# Minibinder side chains against a DtxR-type domain

The target was an HTH DtxR-type domain-containing protein from the Terrabacteria group: MIKLTPSQEDYLETIYLEAEKNGCAKVTDIAKLLDVKKASVTGALSSLCEKGLINYAPYAPITLTAEGEKEAKKILQRHEVMSVFLKNILHLSEDESTLNACRMEHIMTEEMFSRIKSFSAFIQDYCSKNQDFSRQIENLYK

The starting design was a helical minibinder: GMEEAEEAADRLVEIYRRVHRGEAESEDVQRDLRDVIRALRRILRDRRLSPRLRRAVRMAITFVRILLRLGGMEEWLLRRFVILFGIALARAQ

Modelled complex:
């Protein structure tokens, strides 16, 4: 699996958004949303196409490949994973969790996200079965 | 409903663009964000919203509340929220 830069992730998510909204993406719509030059958009699309993530050809709509859709969903899932961890494991408020998830999601590796997801699931399950432990966690954050 | 939520998303995009271009003052951005959050709260009062649309609108309210707390001028956060809200609305169609 090819690693993407933060800029490439923004482009892939924007293509995902446009595909969900309109069935496909257009260079002009992407350029307008991200407020960048069309030349920058075409360069990013060529790179994503070379990585097998989008279908990009003259006179054809821009769409995601199956791998591109999988990758876009994975990037979007990072926000959800971080939000859950911060809210449910660290007991931060909704606003703190959302803000910090946005700050952290672009700088962490896939292995880190995978471990956070697994750890969060384990702790939530354990706490649901062990009220004494759950109370200890609550007291820890006082 | 959906049409009003999409209008709110378009307003957030425009706010992002003005901040990105350096064409906005914090006071004006905060005023526009307060208008957006009021509109989103009105949409949420409709008890007939689909669960997905209701969730998307609640997410957007959280986004705008965070932006207002920080003064409204965080370009990177505006961009992220525009993308996340847009995807949530598209999924709610």
């Amino acid at each position: 699996m090819i690693k993407l830069t933060p800029s490439q992730e923004d482009y892939l998510e924007t293509i995902y958004l446009e595909a969900e909204k309109n069935g496909c993406a257009k260079v002009t719509d992407i350029a307008k949303l991200l407020d960048v030059k069309k030349a920058s958009v075409t360069g990013a699309l060529s790179s994503l196409c070379e990585k097998g993530l989008i279908n990009y050809a003259p006179y054809a709509p821009i769409t995601l490949t199956a791998e591109g859709e999988k990758e876009a969903k994975k990037i979007l899932q990072r926000h959800e994973v971080m939000s859950v961890f911060l809210k449910n494991i660290l007991h931060l408020s909704e606003d703190e969790s959302t803000l910090n998830a946005c700050r952290m999601e672009h700088i962490m590796t896939e292995e880190m996200f995978s471990r956070i997801k697994s750890f969060s699931a384990f702790i939530q399950d354990y706490c649901s079965k062990n009220q004494d432990f759950s109370r200890q966690i609550e007291n820890l954050y006082k | 409903g959906m049409e009003e939520a999409e209008e709110a998303a378009d307003r957030l995009v425009e706010i992002y663009r003005r901040v990105h271009r350096g064409e906005a003052e914090s006071e004006d951005v905060q005023r526009d964000l307060r208008d957006v959050i009021r509109a989103l709260r009105r949409i949420l009062r409709d008890r007939r919203l689909s669960p997905r649309l209701r969730r998307a609108v609640r997410m957007a309210i959280t986004f705008v509340r965070i932006l207002l707390r920080l003064g409204g001028m965080e370009e990177w956060l505006l961009r992220r929220f525009v993308i996340l809200f847009g995807i949530a609305l598209a999924r709610a169609q």

The site was mostly helical and rich in acidic residues. Binder helix 1 faced target K32 through D35, and helix 3 lay along target E94 through L99. Helix 4 spanned target D10 through K21, L76, H79 and the region around C102.

All structures and binding effects here were computed, and none is an experimental finding. Each variant was built on the best design so far, called the template, and compared with it. Substitutions always refer to the binder.

## The contacts with target D35 and D95

In the R21K, R65Q variant, predicted recognition of the target was much poorer. Binder R21 in helix 1 had formed a salt bridge with target D35, and R65 in helix 3 another with target D95. The variant had no reliable pose, so its contacts could not be read.

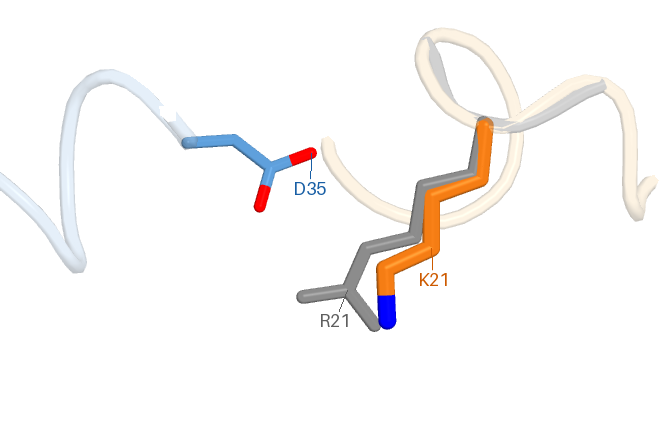
R21K near target D35, with the variant overlaid on the template's pose, the old side chain gray, the new one orange and the target blue. Throughout, dashed lines are the polar contacts of just the one model drawn; the text counts only contacts that most of the models share.

R65E on the target was a predicted impairment. The glutamate kept no steady contact, and the binder took a different pose. Repulsion from target D95, the arginine's former partner, was a plausible cause.

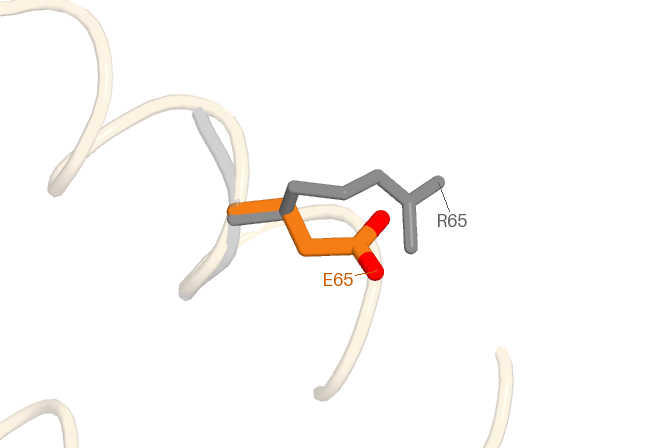
R65E, with the old binder overlaid on the new pose and no target residue near enough to draw.

## Along helices 1, 3 and 4

Together, R79K and A90V in helix 4 were predicted to hurt binding. The lysine kept the salt bridge to target D10 and added packing on L34, while the valine added target L17 to alanine's contacts with E20 and K21. Farther away, binder R17 lost its hold on target K32. The local contacts did not explain the decline.

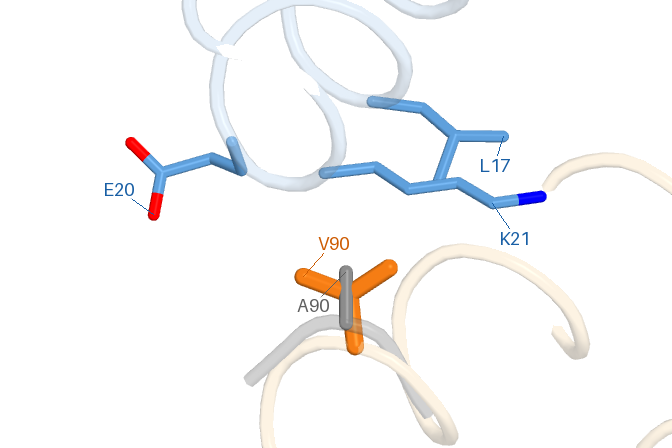
A90V beside target L17, E20 and K21.

In the V13I, T62A variant, modelled recognition was poorer. Isoleucine in helix 1 rested on target L33, as valine had. In helix 3, alanine gave up threonine's packing on target E94 and T98 and only grazed D95. That lost surface may have mattered, though neither substitution was tested alone.

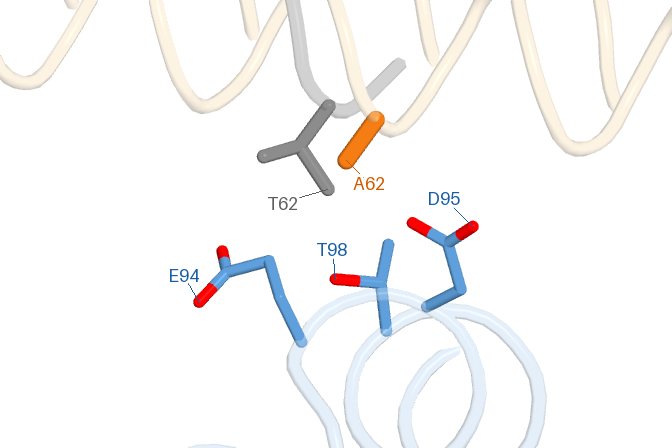
T62A beside target E94, D95 and T98.

For R65K with R91E, the prediction was severe impairment. The template's arginines had paired with target D95 and, from helix 4, hydrogen-bonded to and packed against target Y16. No dependable pose emerged to show what their replacements did.

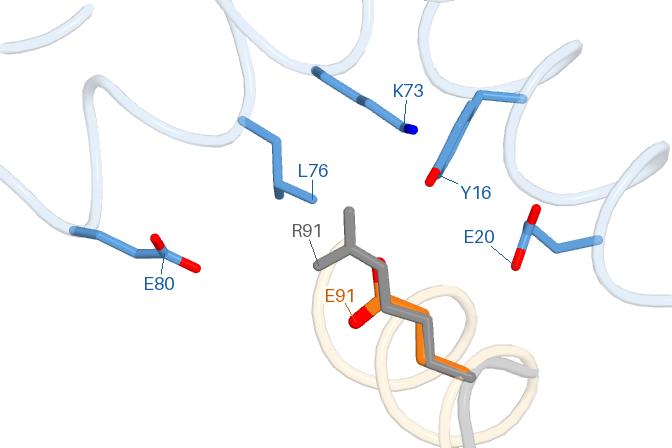
R91E overlaid on the template's pose, with target Y16, E20, K73, L76 and E80.

The I66V and R91E changes together were about neutral for predicted binding, and the template stayed. The smaller valine in helix 3 kept target D95 and L99 but lost T98. Binder E91 still hydrogen-bonded to target Y16, without the packing. This tolerance cast suspicion on R65K in the previous variant, without proving it responsible.

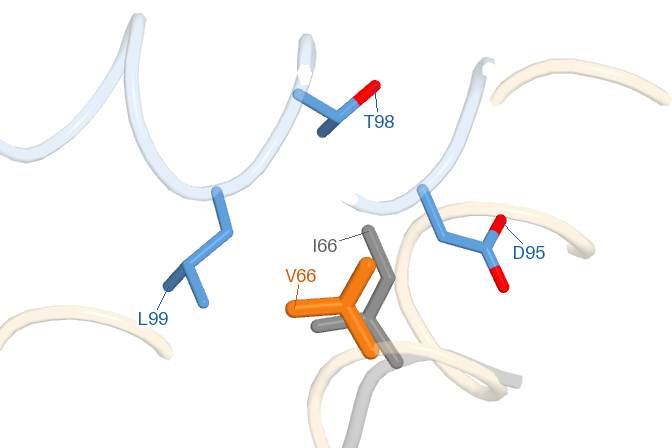
I66V beside target D95, T98 and L99.

## Helix 4 and its neighbors

In the L84R variant, predicted recognition was much better. Leucine in helix 4 had simply packed on target H79. Arginine kept that packing, added L76 and a hydrogen bond to H79, and formed salt bridges with target E13 and E105. Its long stem and charged tip apparently suited a spot where a nonpolar surface met acidic residues.

The neighbors adjusted too: binder R80 traded target E13 for D10, binder I83 settled on E13, and binder F81 lost its packing. This variant became the template.

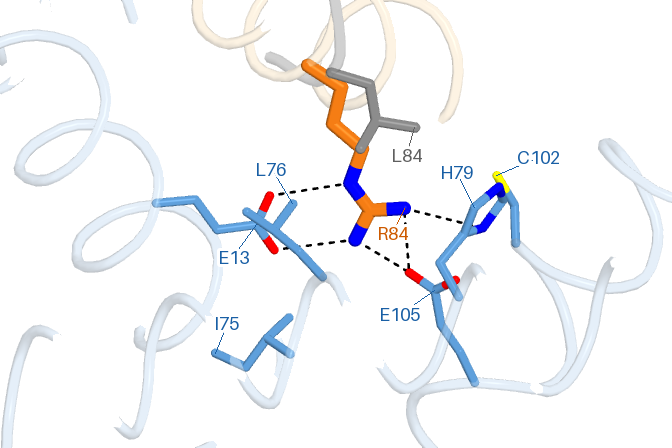
L84R among target E13, I75, L76, H79, C102 and E105.

F63D with L77H meant severe impairment in the prediction, with no trustworthy pose. Binder F63 in helix 3 and L77 in helix 4 had covered target T98, L99 and C102. Putting polar groups against this largely nonpolar patch probably carried a cost in shedding water, though their separate shares were unknown.

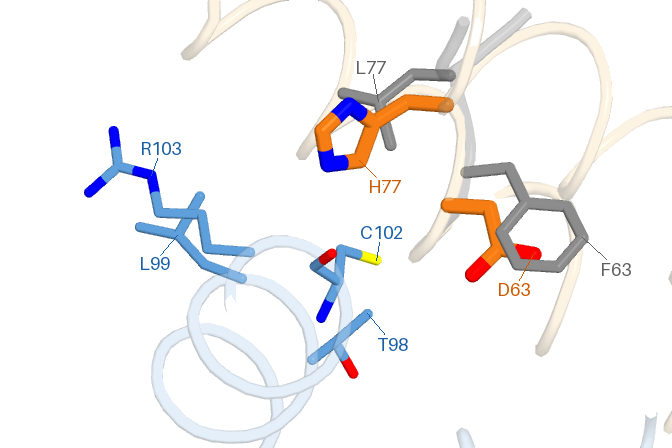
L77H and F63D near target T98, L99, C102 and R103.

The V13H and A90V changes together were predicted to help binding. Histidine kept valine's packing on target L33 and added hydrogen bonds to the backbone of K32 and L33. Binder V90 touched target K21 as well as E20. Meanwhile, binder R17 let go of target K32, and L77 of target L99.

Since A90V had also appeared in a poorer variant, the new backbone bonds were an appealing explanation, but neither substitution was isolated. Both were carried into the new template.

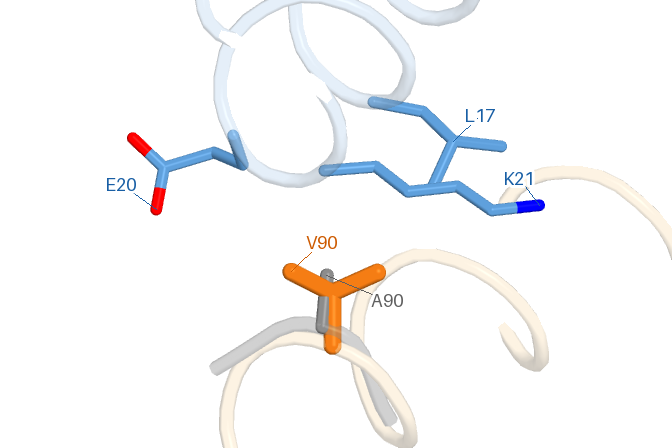
A90V with target L17, E20 and K21.

In the R84Y variant, computed recognition was poorer. Tyrosine still packed on target L76 and H79 and hydrogen-bonded to E105, but both salt bridges and the hydrogen bond to H79 were gone. Bulk and a hydroxyl apparently could not replace the positive charge.

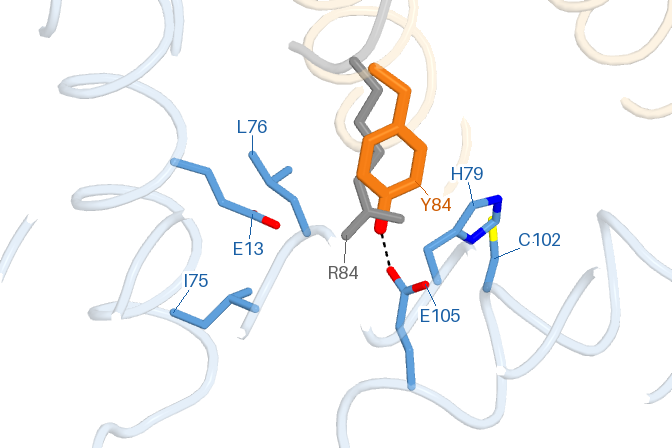
R84Y among target E13, I75, L76, H79, C102 and E105.

## Around the target's D35 loop

Y16V with I83L was a large predicted impairment. Binder Y16 in helix 1 had packed on target L34 and hydrogen-bonded to its backbone, whereas valine scarcely reached D35. Leucine in helix 4 kept target D10 but exchanged E13 for L34. Binder H13 and H20 also lost backbone hydrogen bonds, suggesting that helix 1's grip had loosened more widely.

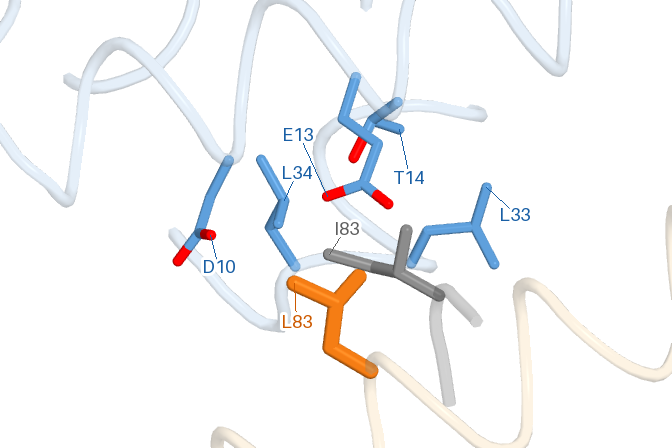
I83L near target D10, E13, T14, L33 and L34.

The R21V change was expected to hurt binding. Short, uncharged valine only brushed target D35, where arginine had supplied both packing and a salt bridge.

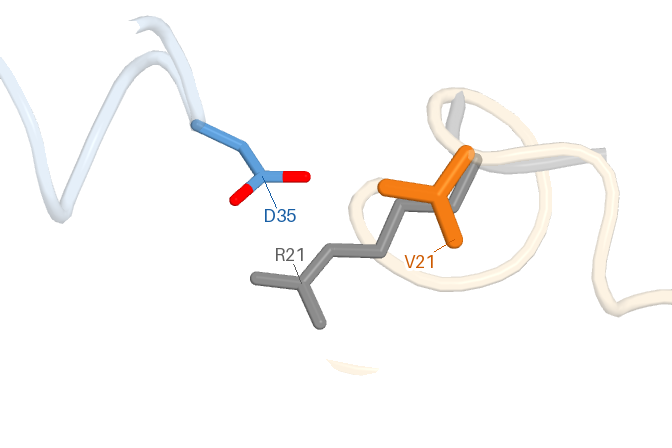
R21V beside target D35.

In the R21L variant, predicted recognition was much poorer. Leucine did pack on target D35, so contact alone seemed no substitute for the salt bridge. The contacts did not explain why it fared worse than valine.

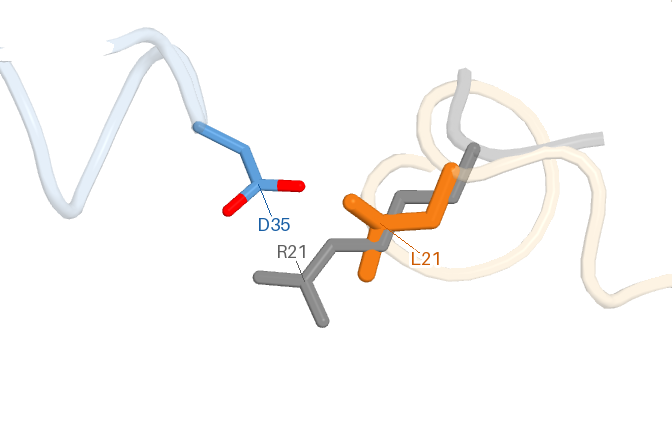
R21L beside target D35.

For R17H with I83T, the modelled result was strong impairment. In this template, binder R17 in helix 1 formed a salt bridge with target D35. The largely neutral histidine replaced it with hydrogen bonds to D35 and the backbone of target K32. Threonine kept target E13 but lost isoleucine's packing on D10. Either loss could have contributed.

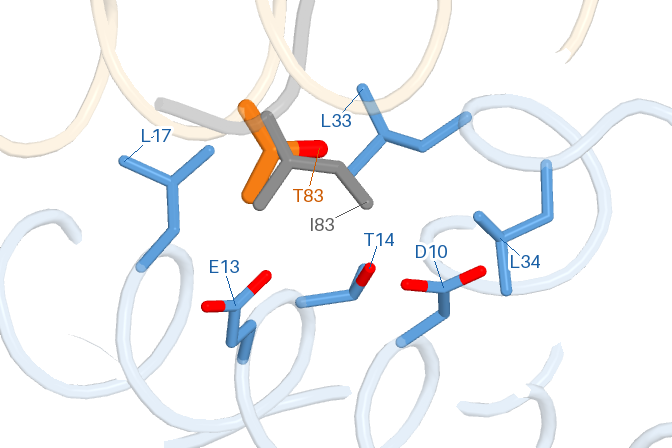
I83T near target D10, E13, T14, L17, L33 and L34.

The R21H and I83L changes were predicted to hurt binding greatly. Histidine made little contact with target D35, and leucine left target D10 and E13 for L34. Binder H13 also came away from target L33. Every variant that altered position 83 had fared badly, but always with a second substitution.

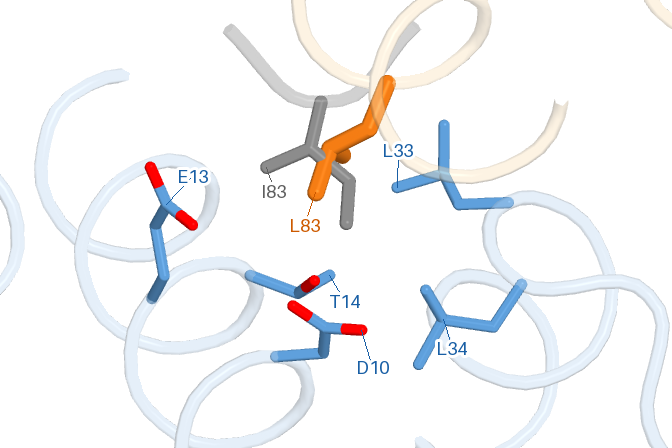
I83L with target D10, E13, T14, L33 and L34.

## The target's D95 and C102 regions

In the R65S variant, predicted recognition was poorer. Serine hydrogen-bonded to target D95 but supplied neither arginine's packing nor its salt bridge. Together with R65E, this suggested that the position benefited from a long, positive side chain.

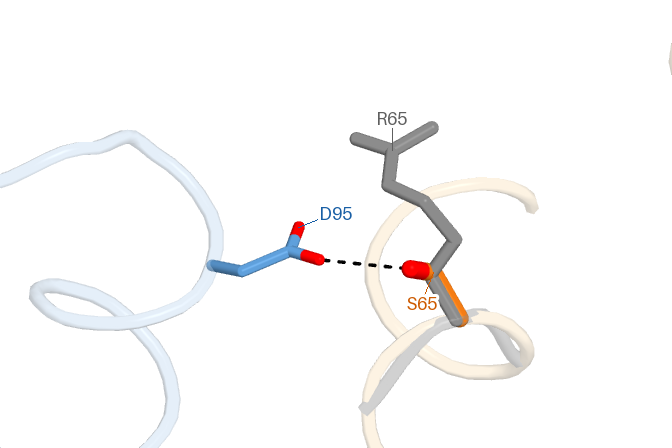
R65S beside target D95.

L77Y with R84V was a large computed impairment. Tyrosine packed on target C102, as leucine had. Valine, however, only skimmed target L76 and lost all the polar bonds to E13, H79 and E105. That loss fitted the R84Y result, although a cost from L77Y could not be excluded.

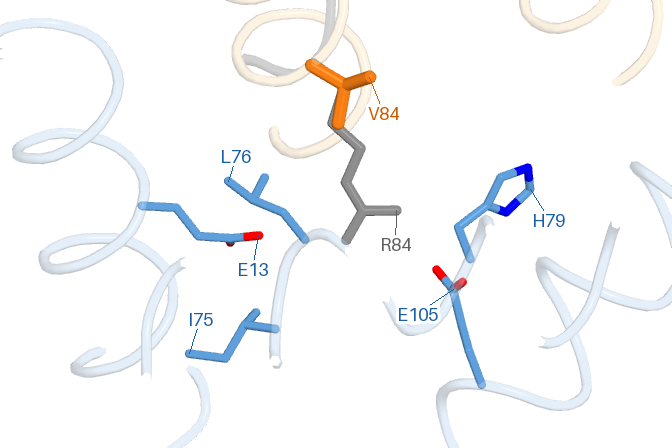
R84V among target E13, I75, L76, H79 and E105.

## What this target wants

The best design carried V13H, L84R and A90V, and its confidently modelled interface was predicted to bind much better than the start: GMEEAEEAADRLHEIYRRVHRGEAESEDVQRDLRDVIRALRRILRDRRLSPRLRRAVRMAITFVRILLRLGGMEEWLLRRFVIRFGIALVRAQ

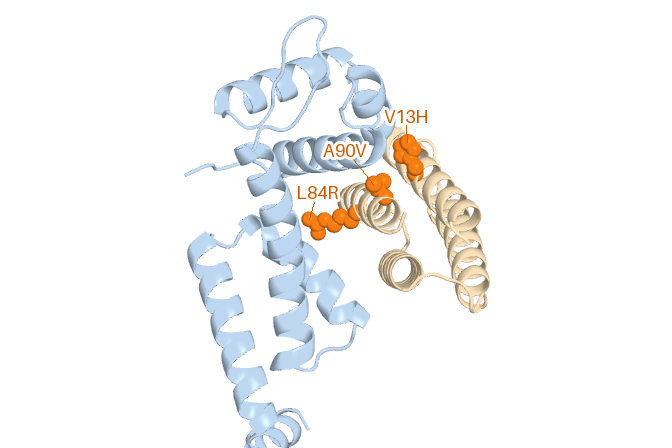
The final complex, with the target pale blue, the binder pale orange and the side chains that differ from the start as orange spheres.

Above all, the predictions favored arginines that reached the target's acidic residues. Single substitutions supported three: binder R84 between target E13 and E105, R21 at target D35, and R65 at target D95. Binder R17, R69, R79 and R80 made further salt bridges, with their individual value unmeasured.

The favored design also used hydrogen-bonding rings, binder H13, Y16 and H20, along the target backbone from K32 to D35. Nonpolar binder F63, I66, L70, W76 and L77 covered the target patch around T98, L99 and C102, while I83, I87 and V90 extended the packing along helix 4. Binder positions 66 and 91 tolerated a joint change.

The predictions argued against neutral replacements at binder 21, 65 and 84, and against an acid facing target D95. Less firmly, because the substitutions came in pairs, they discouraged swapping arginine for lysine, shrinking binder T62 or Y16, replacing I83, and making positions 63 and 77 polar.